The target was a DUF192 domain-containing protein from Spirochaetota.

Target sequence: MALSCSAQSANKDDPNKPNPTLKTLTLAAGDVKVEAEVAATELERNRGLMFRKTLKDGKGMLFVFEADQKVAFWMKNTSLPLSLAYISSDGRILQILDLQPFSEQSRPSERSVRYALEVPQGWFSRVGLKVGDTFEIPALK

Starting minibinder: MAIVAGFDEYEGEMSKEEAKRRVREAVRRVKRKGLLKFFDDAEEFFRQLLQLAKHYLRGVLSEEEVREVFDEALGE

Co-folded model of the target and the binder:
Amino acid sequence: MALSCSAQSANKDDPNKPNPTLKTLTLAAGDVKVEAEVAATELERNRGLMFRKTLKDGKGMLFVFEADQKVAFWMKNTSLPLSLAYISSDGRILQILDLQPFSEQSRPSERSVRYALEVPQGWFSRVGLKVGDTFEIPALK
Amino acid sequence: MAIVAGFDEYEGEMSKEEAKRRVREAVRRVKRKGLLKFFDDAEEFFRQLLQLAKHYLRGVLSEEEVREVFDEALGE
């Protein structure tokens, strides 16, 4: 039985499918750059990197929240080993956490944040970024 | 996956009634935003919410009190 045109809309809402390729933004912290897909809607943020199979150094996902707020991340359905930075509205890295594949343990932000950035696990250390460093985050279009 | 708990910064001592209100609103927000589908069942949602309540609401509510508010709000 074939699905209708509404199957395309249902696929966008299906929690068991990865995000489509999202609009990207290049973030900079000094000489370090990362090209991040932007997860800006509730659905995009809740899917995150679920079901994605690859993520290379220099790539990531930037989660953009509507307001400064406390958030938590988990790794349900997420096979990629990731590191997560919680980021304030002025671009400052407030926390860096390593996230274990498939872990359903919530990893809460300790302070209100405007952004979160997921990257390959260990990437922040490999490029010399740490808590207190600041990303320049271009305006979203 | 990001879970927005909706737990703002809180100054001073948090009453049980304020903590219950925040749990209630968190459940309502997840329902209103159509986000329940990201949980396998109500128990998974409860476990995640309980972790956040313990962390952000500073232990003001027992697990049983969180469950009571959760069940009421989910059943609305």

All structures, and every shift in binding, were computed rather than measured.

The first variant combined A2E, R29K and E44P. In the starting binder, strand residue A2 lay against target F65 and F73, R29 formed a salt bridge with target E42, and E44 touched target W74 while pairing with K76. Predicted binding was far weaker, so the starting design remained the baseline. E2 gained a salt bridge to target R45, but both original bridges disappeared, and proline probably also disturbed the binder's second helix.

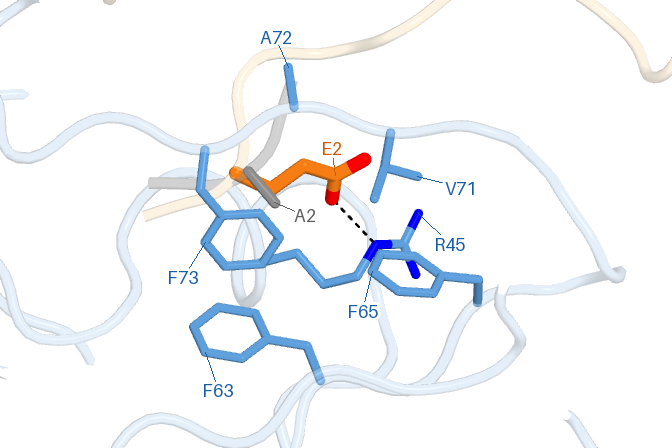
A2E is shown with the old side chain gray, the new one orange, and target residues including R45, F65 and F73 blue. Dashes in these pictures mark polar contacts in a single prediction; the discussion ignores those that don't recur across predictions.

F39H and H55D replaced a loop residue resting on target W74 and a second-helix residue that touched target P108 and hydrogen-bonded to E110. This variant was predicted to bind much worse. It could not be placed reliably on the target, so its contacts were unknown, though an aspartate near target E110 might have been repelled.

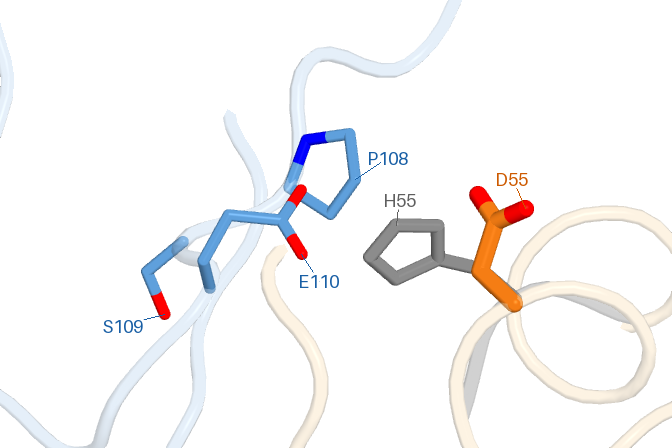
H55D is overlaid on the baseline pose beside target P108, S109 and E110.

Next came M1I and L52I. Binder M1 lay against target N46, M50 and W74, and L52, in the second helix, touched target A72. Predicted affinity was essentially unchanged, and the baseline was kept. Both isoleucines preserved those contacts, suggesting that a hydrophobic side chain of similar size could serve at either site.

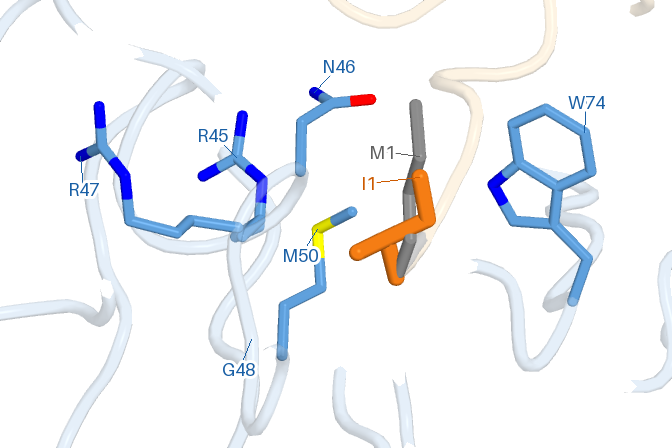
M1I is shown among target N46, M50 and W74.

Q48K, L52Q and H55E all fell on the second helix. Q48 had touched target W74 and hydrogen-bonded to S106 and the E104 backbone, while L52 met target A72 and H55 met target P108 and E110. The modelled interaction became much weaker. The hydrogen bonds to target S106 and E110 were lost, and Q52 only grazed A72. Placing an acid near E110 may again have contributed.

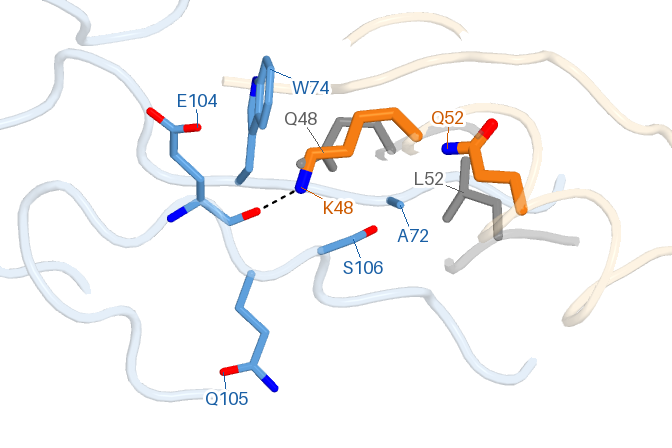
Q48K and L52Q appear with target A72, W74, E104 and S106.

A2V enlarged the strand residue facing target F65 and F73, while K37M replaced a loop lysine that touched target P15 and hydrogen-bonded to the D13 backbone. The pair was predicted to bind better and became the baseline. V2 contacted target R45, F63, F65, V71 and F73, and M37 lay against target P15 and L43. Either substitution could have helped by burying more nonpolar surface, despite the hydrogen bond each gave up.

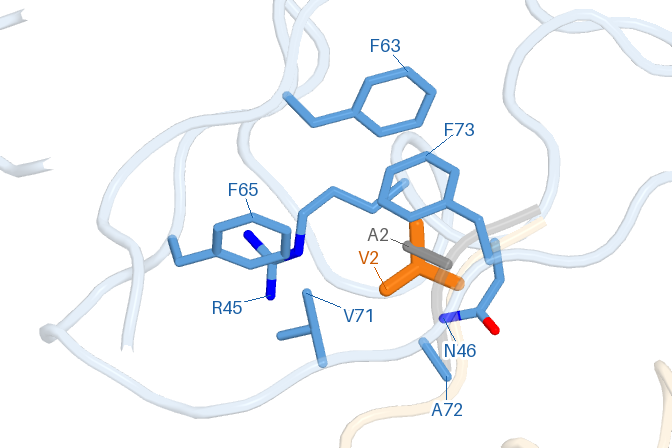
A2V is shown facing target R45, F63, F65, V71 and F73.

The following variant carried V4I, D8E and Y56F. Strand residue V4 touched target Q69, loop residue D8 had no lasting contact, and Y56 lay on target K70 and P108, hydrogen-bonding to the V71 and S109 backbones. Predicted affinity was higher, and all three substitutions were carried forward. I4 made a backbone hydrogen bond with target A72, E8 only brushed the target, and F56 traded its hydrogen bonds for packing against target V71. Binder M1 gained contacts with target R47 and E118, and V2 a backbone bond with target R45, so a better-seated strand was a plausible cause.

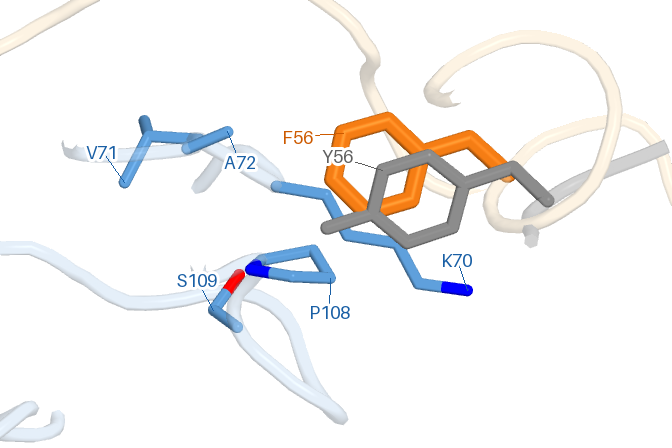
Y56F is shown beside target K70, V71, P108 and S109.

V2Q and F38Q changed two nonpolar residues. V2 sat against target R45, F65 and F73, and loop residue F38 against target P15, L43, N46, R47 and M50. The result was predicted to bind far more weakly. Q2 added hydrogen bonds to target E42 and R45, but Q38 packed against only N46. The new polar bonds apparently could not replace hydrophobic burial.

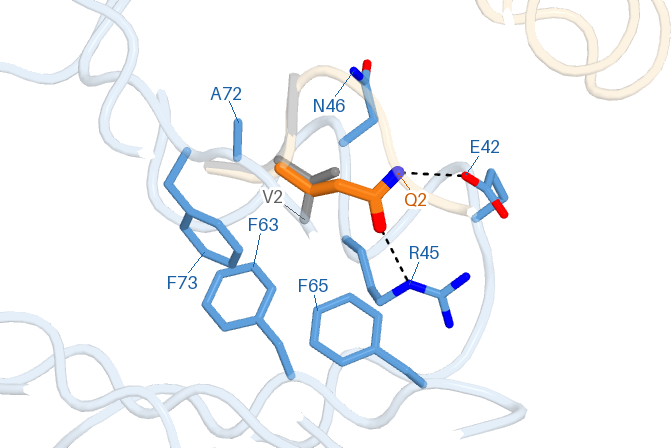
V2Q appears with target E42, R45, F65 and F73.

F38W and F39Y altered adjacent loop rings, the first lying in the patch around target L43 and the second on target W74. Predicted affinity was much lower. Both rings kept most of their contacts, although W38 lost target M50 and binder M1 lost target R47, G48 and L49. The added bulk may have shifted the binder, but the contacts did not fully explain so large a drop.

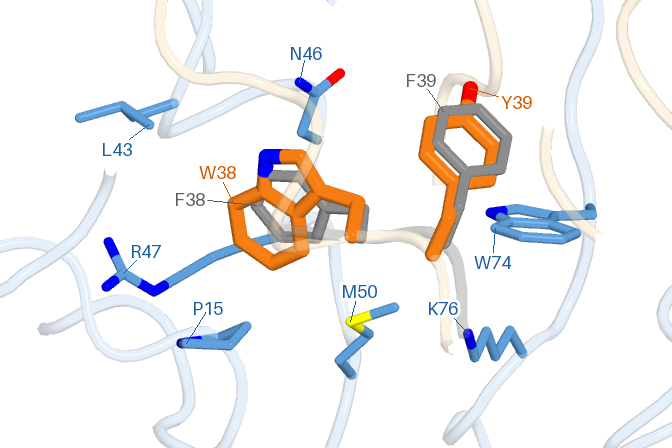
F38W and F39Y are shown with target P15, L43, M50 and W74.

M1S was paired with F38M. By now M1 was nestled against target R47 through M50, T78 and E118, next to the patch covered by binder F38. The modelled interaction weakened sharply. S1 kept its backbone bond with target W74 but packed against just N46 and R47, and M38 against N46 alone. Both replacements probably left their sites underfilled.

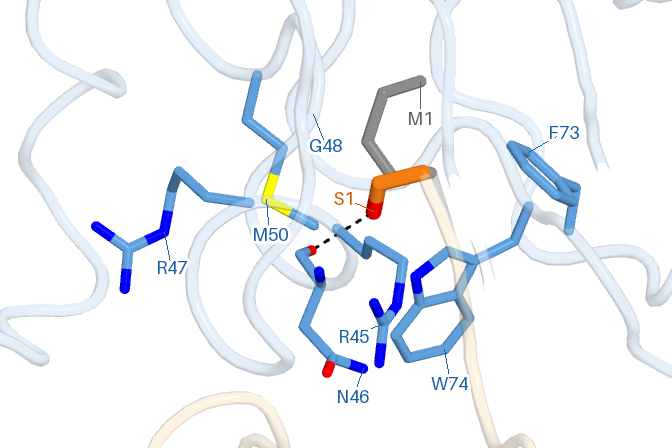
M1S is shown among target N46, R47, M50 and W74.

In the variant with E8N and R29W, the outgoing glutamate had skimmed target A67 through Q69, and the first-helix arginine had paired with target E42 while lying near R45. Predicted binding was weaker. N8 stayed peripheral, and W29 rested on target E42 without complementing its charge, making the lost salt bridge a possible cause.

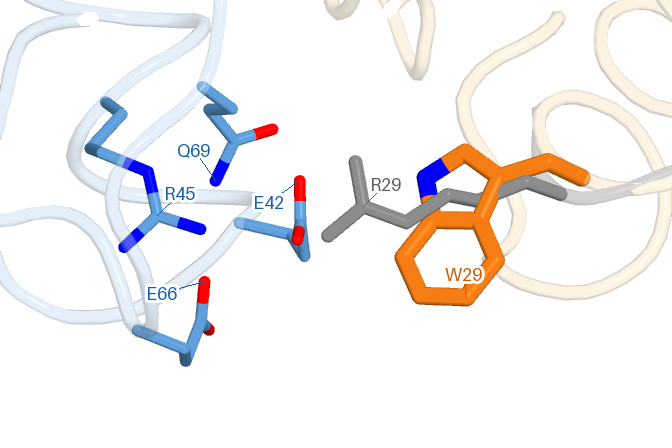
R29W appears beside target E42, R45, E66 and Q69.

K33G and L35F affected two residues touching target E42, with L35 also reaching target N46. This design was predicted to bind far worse. G33 made no stable contact, F35 kept only N46, and binder M1 lost several partners. Glycine may have loosened the first helix, or the ring may have fitted poorly in the following loop.

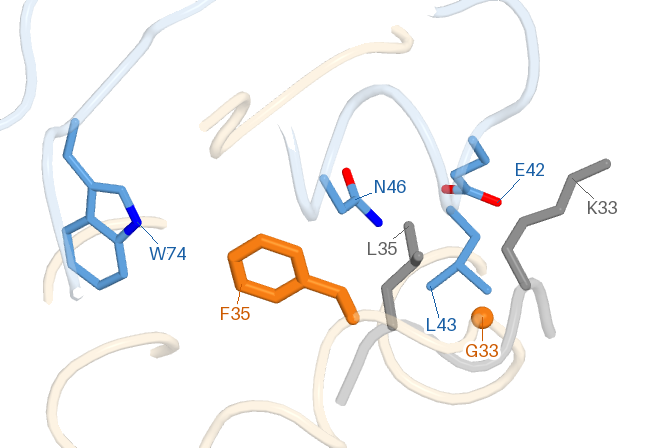
K33G and L35F are shown with target E42, L43 and N46.

R29H and H55F replaced the arginine paired with target E42 and the histidine on target P108. Predicted binding stayed about level, leaving the baseline in place. H29 hydrogen-bonded to target E42 and F55 still covered P108, so a polar partner and another ring seemed adequate stand-ins.

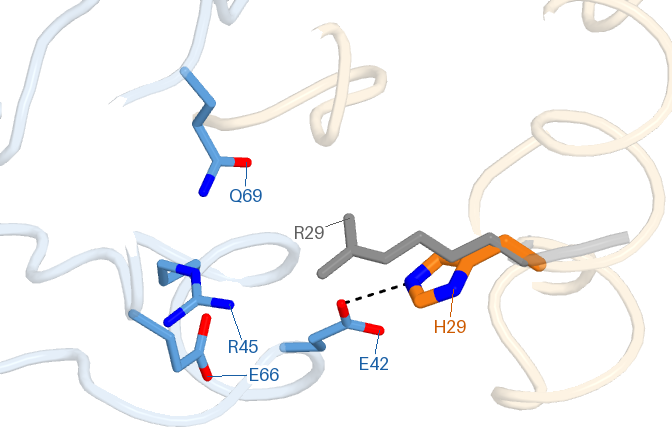
R29H is shown near target E42, R45 and E66.

V2T and E8F came next, at the valine against target R45, F65 and F73 and the glutamate at the edge of the interface. Predicted affinity fell. T2 kept the aromatic contacts and hydrogen-bonded to target R45 and N46, while F8 touched target Q69. Threonine has nearly the shape of valine, so its hydroxyl may have been costly to bury.

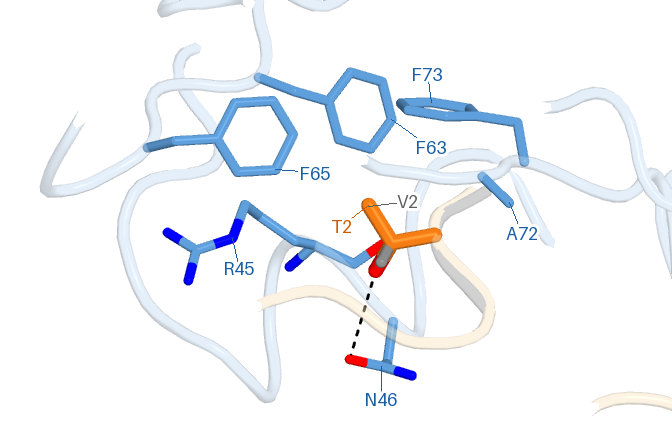
V2T appears with target R45, N46, F65 and F73.

V2L lengthened the side chain facing target F65 and F73, and G6L replaced a loop glycine whose backbone hydrogen-bonded to target Q69. The variant was predicted to bind more weakly. Both leucines made only glancing contact, and binder I4 lost its backbone bond with target A72, suggesting that the extra bulk had unseated the strand.

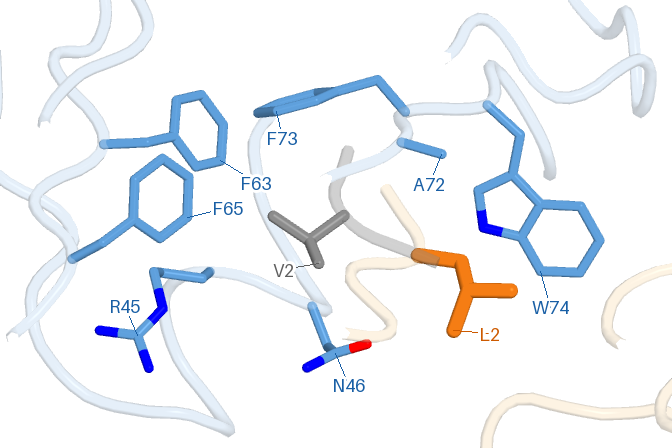
V2L is shown beside target N46, A72, F73 and W74.

Another variant combined V2Y, K33E and F56Y. V2 occupied the site at target F65 and F73, K33 touched target E42, and F56 lay on target K70, V71 and P108. The modelled interaction got weaker. Y2 hydrogen-bonded to target E42 and R45, E33 brought a like charge near E42, and Y56 recovered its original hydrogen bonds. Binder M1 lost target R47 through L49, perhaps displaced by the neighboring ring.

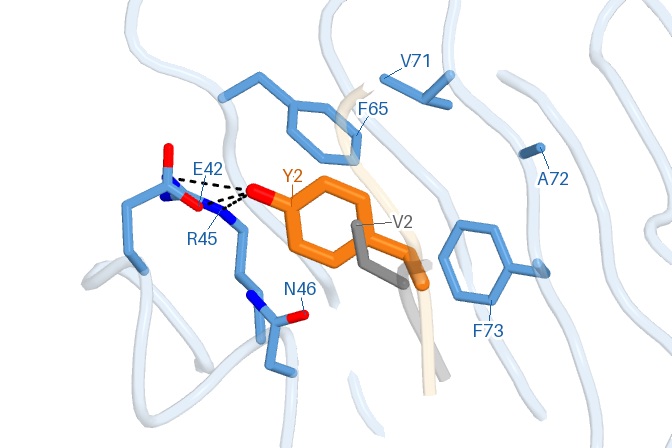
V2Y is shown with target E42, R45, F65, V71 and F73.

F7L and E44Y changed a loop residue backbone-bonded to target K70 and the glutamate that met target W74 and K76. Predicted binding was much weaker. L7 kept its backbone bond, and Y44 stayed on target W74 and hydrogen-bonded to E104. The K76 salt bridge was gone and the contacts of binder M1 had shifted, either of which could have mattered.

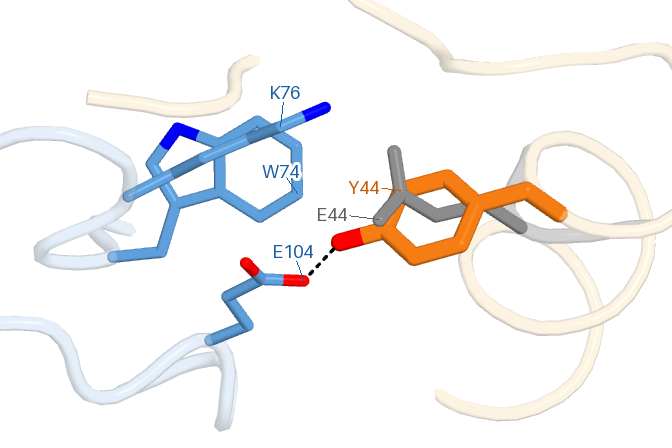
E44Y appears among target W74, K76 and E104.

D40Q replaced the binder's other acid paired with target K76, and Q48N shortened the residue touching target W74 and the E104 backbone. Together they were predicted to bind worse. Q40 scarcely reached K76, while N48 kept W74 but lost its hydrogen bond. The loss of charge, of reach, or of both was probably responsible.

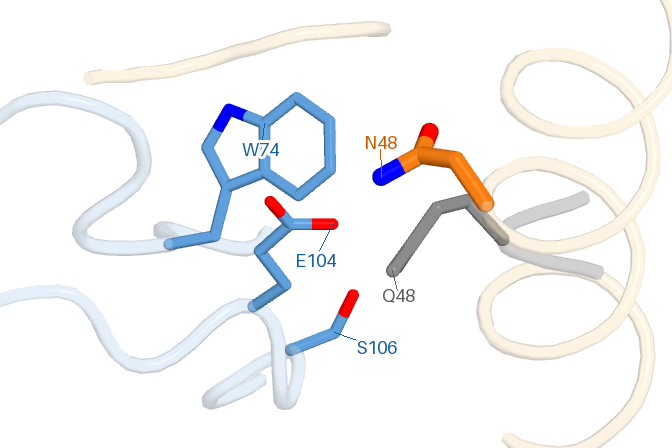
Q48N is shown beside target W74, E104 and S106.

V2L was then combined with K33R, changing the valine on target R45, F65 and F73 and the lysine on target E42. Predicted affinity was lower. This time L2 kept its contacts and added target V71, and R33 formed a salt bridge with E42. However, binder I4 again lost its bond with target A72, hinting that leucine fitted at the expense of strand pairing.

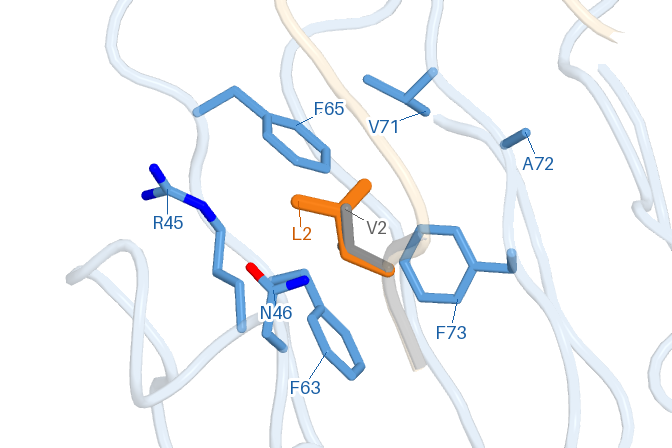
V2L appears with target R45, F65, V71, A72 and F73.

K33E and L52A altered the first-helix lysine touching target E42 and the second-helix leucine touching target A72. This variant was predicted to bind more tightly and became the baseline. E33 still lay against E42, A52 had no persistent contact, and binder E9 lost a salt bridge with target K70. These contacts did not explain the gain.

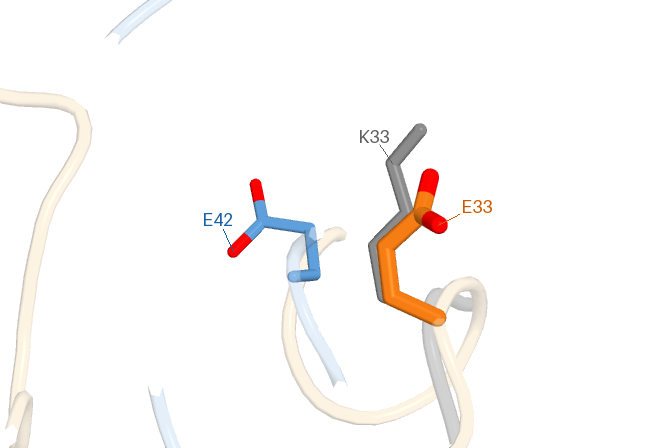
K33E is shown next to target E42.

That design was the best overall and was predicted to bind far better than the start. It carried A2V, V4I, D8E, K33E, K37M, L52A and Y56F.

Final sequence: MVIIAGFEEYEGEMSKEEAKRRVREAVRRVKREGLLMFFDDAEEFFRQLLQAAKHFLRGVLSEEEVREVFDEALGE

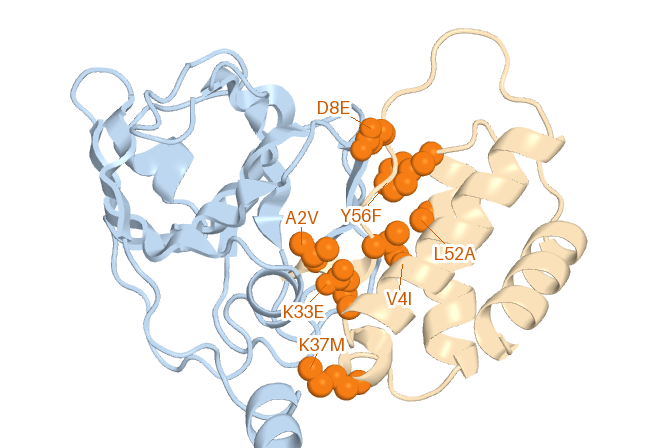
The final complex is shown with the target pale blue, the binder pale orange, and side chains that differ from the start as orange spheres.

Because substitutions always came in groups, the preferences at single positions were inferences. The predictions favored an N-terminal binder strand with backbone hydrogen bonds to target R45, A72 and W74. They favored a sizeable hydrophobic residue at binder position 1, near target M50, and a compact valine at position 2, against target F65 and F73. Every variant with a larger or polar residue at position 2 had weaker predicted binding, even when it gained hydrogen bonds.

Elsewhere, the favored binder placed nonpolar L35, M37 and F38 across target P15, L43 and N46, and surrounded target W74 with F39, E44 and Q48. Its acids D40 and E44 paired with target K76, position 29 offered target E42 a polar partner, and rings at 55 and 56 covered target P108. The predictions argued against replacing binder F38, shrinking M1 to serine, removing either acid near target K76, or putting an acid at binder position 55.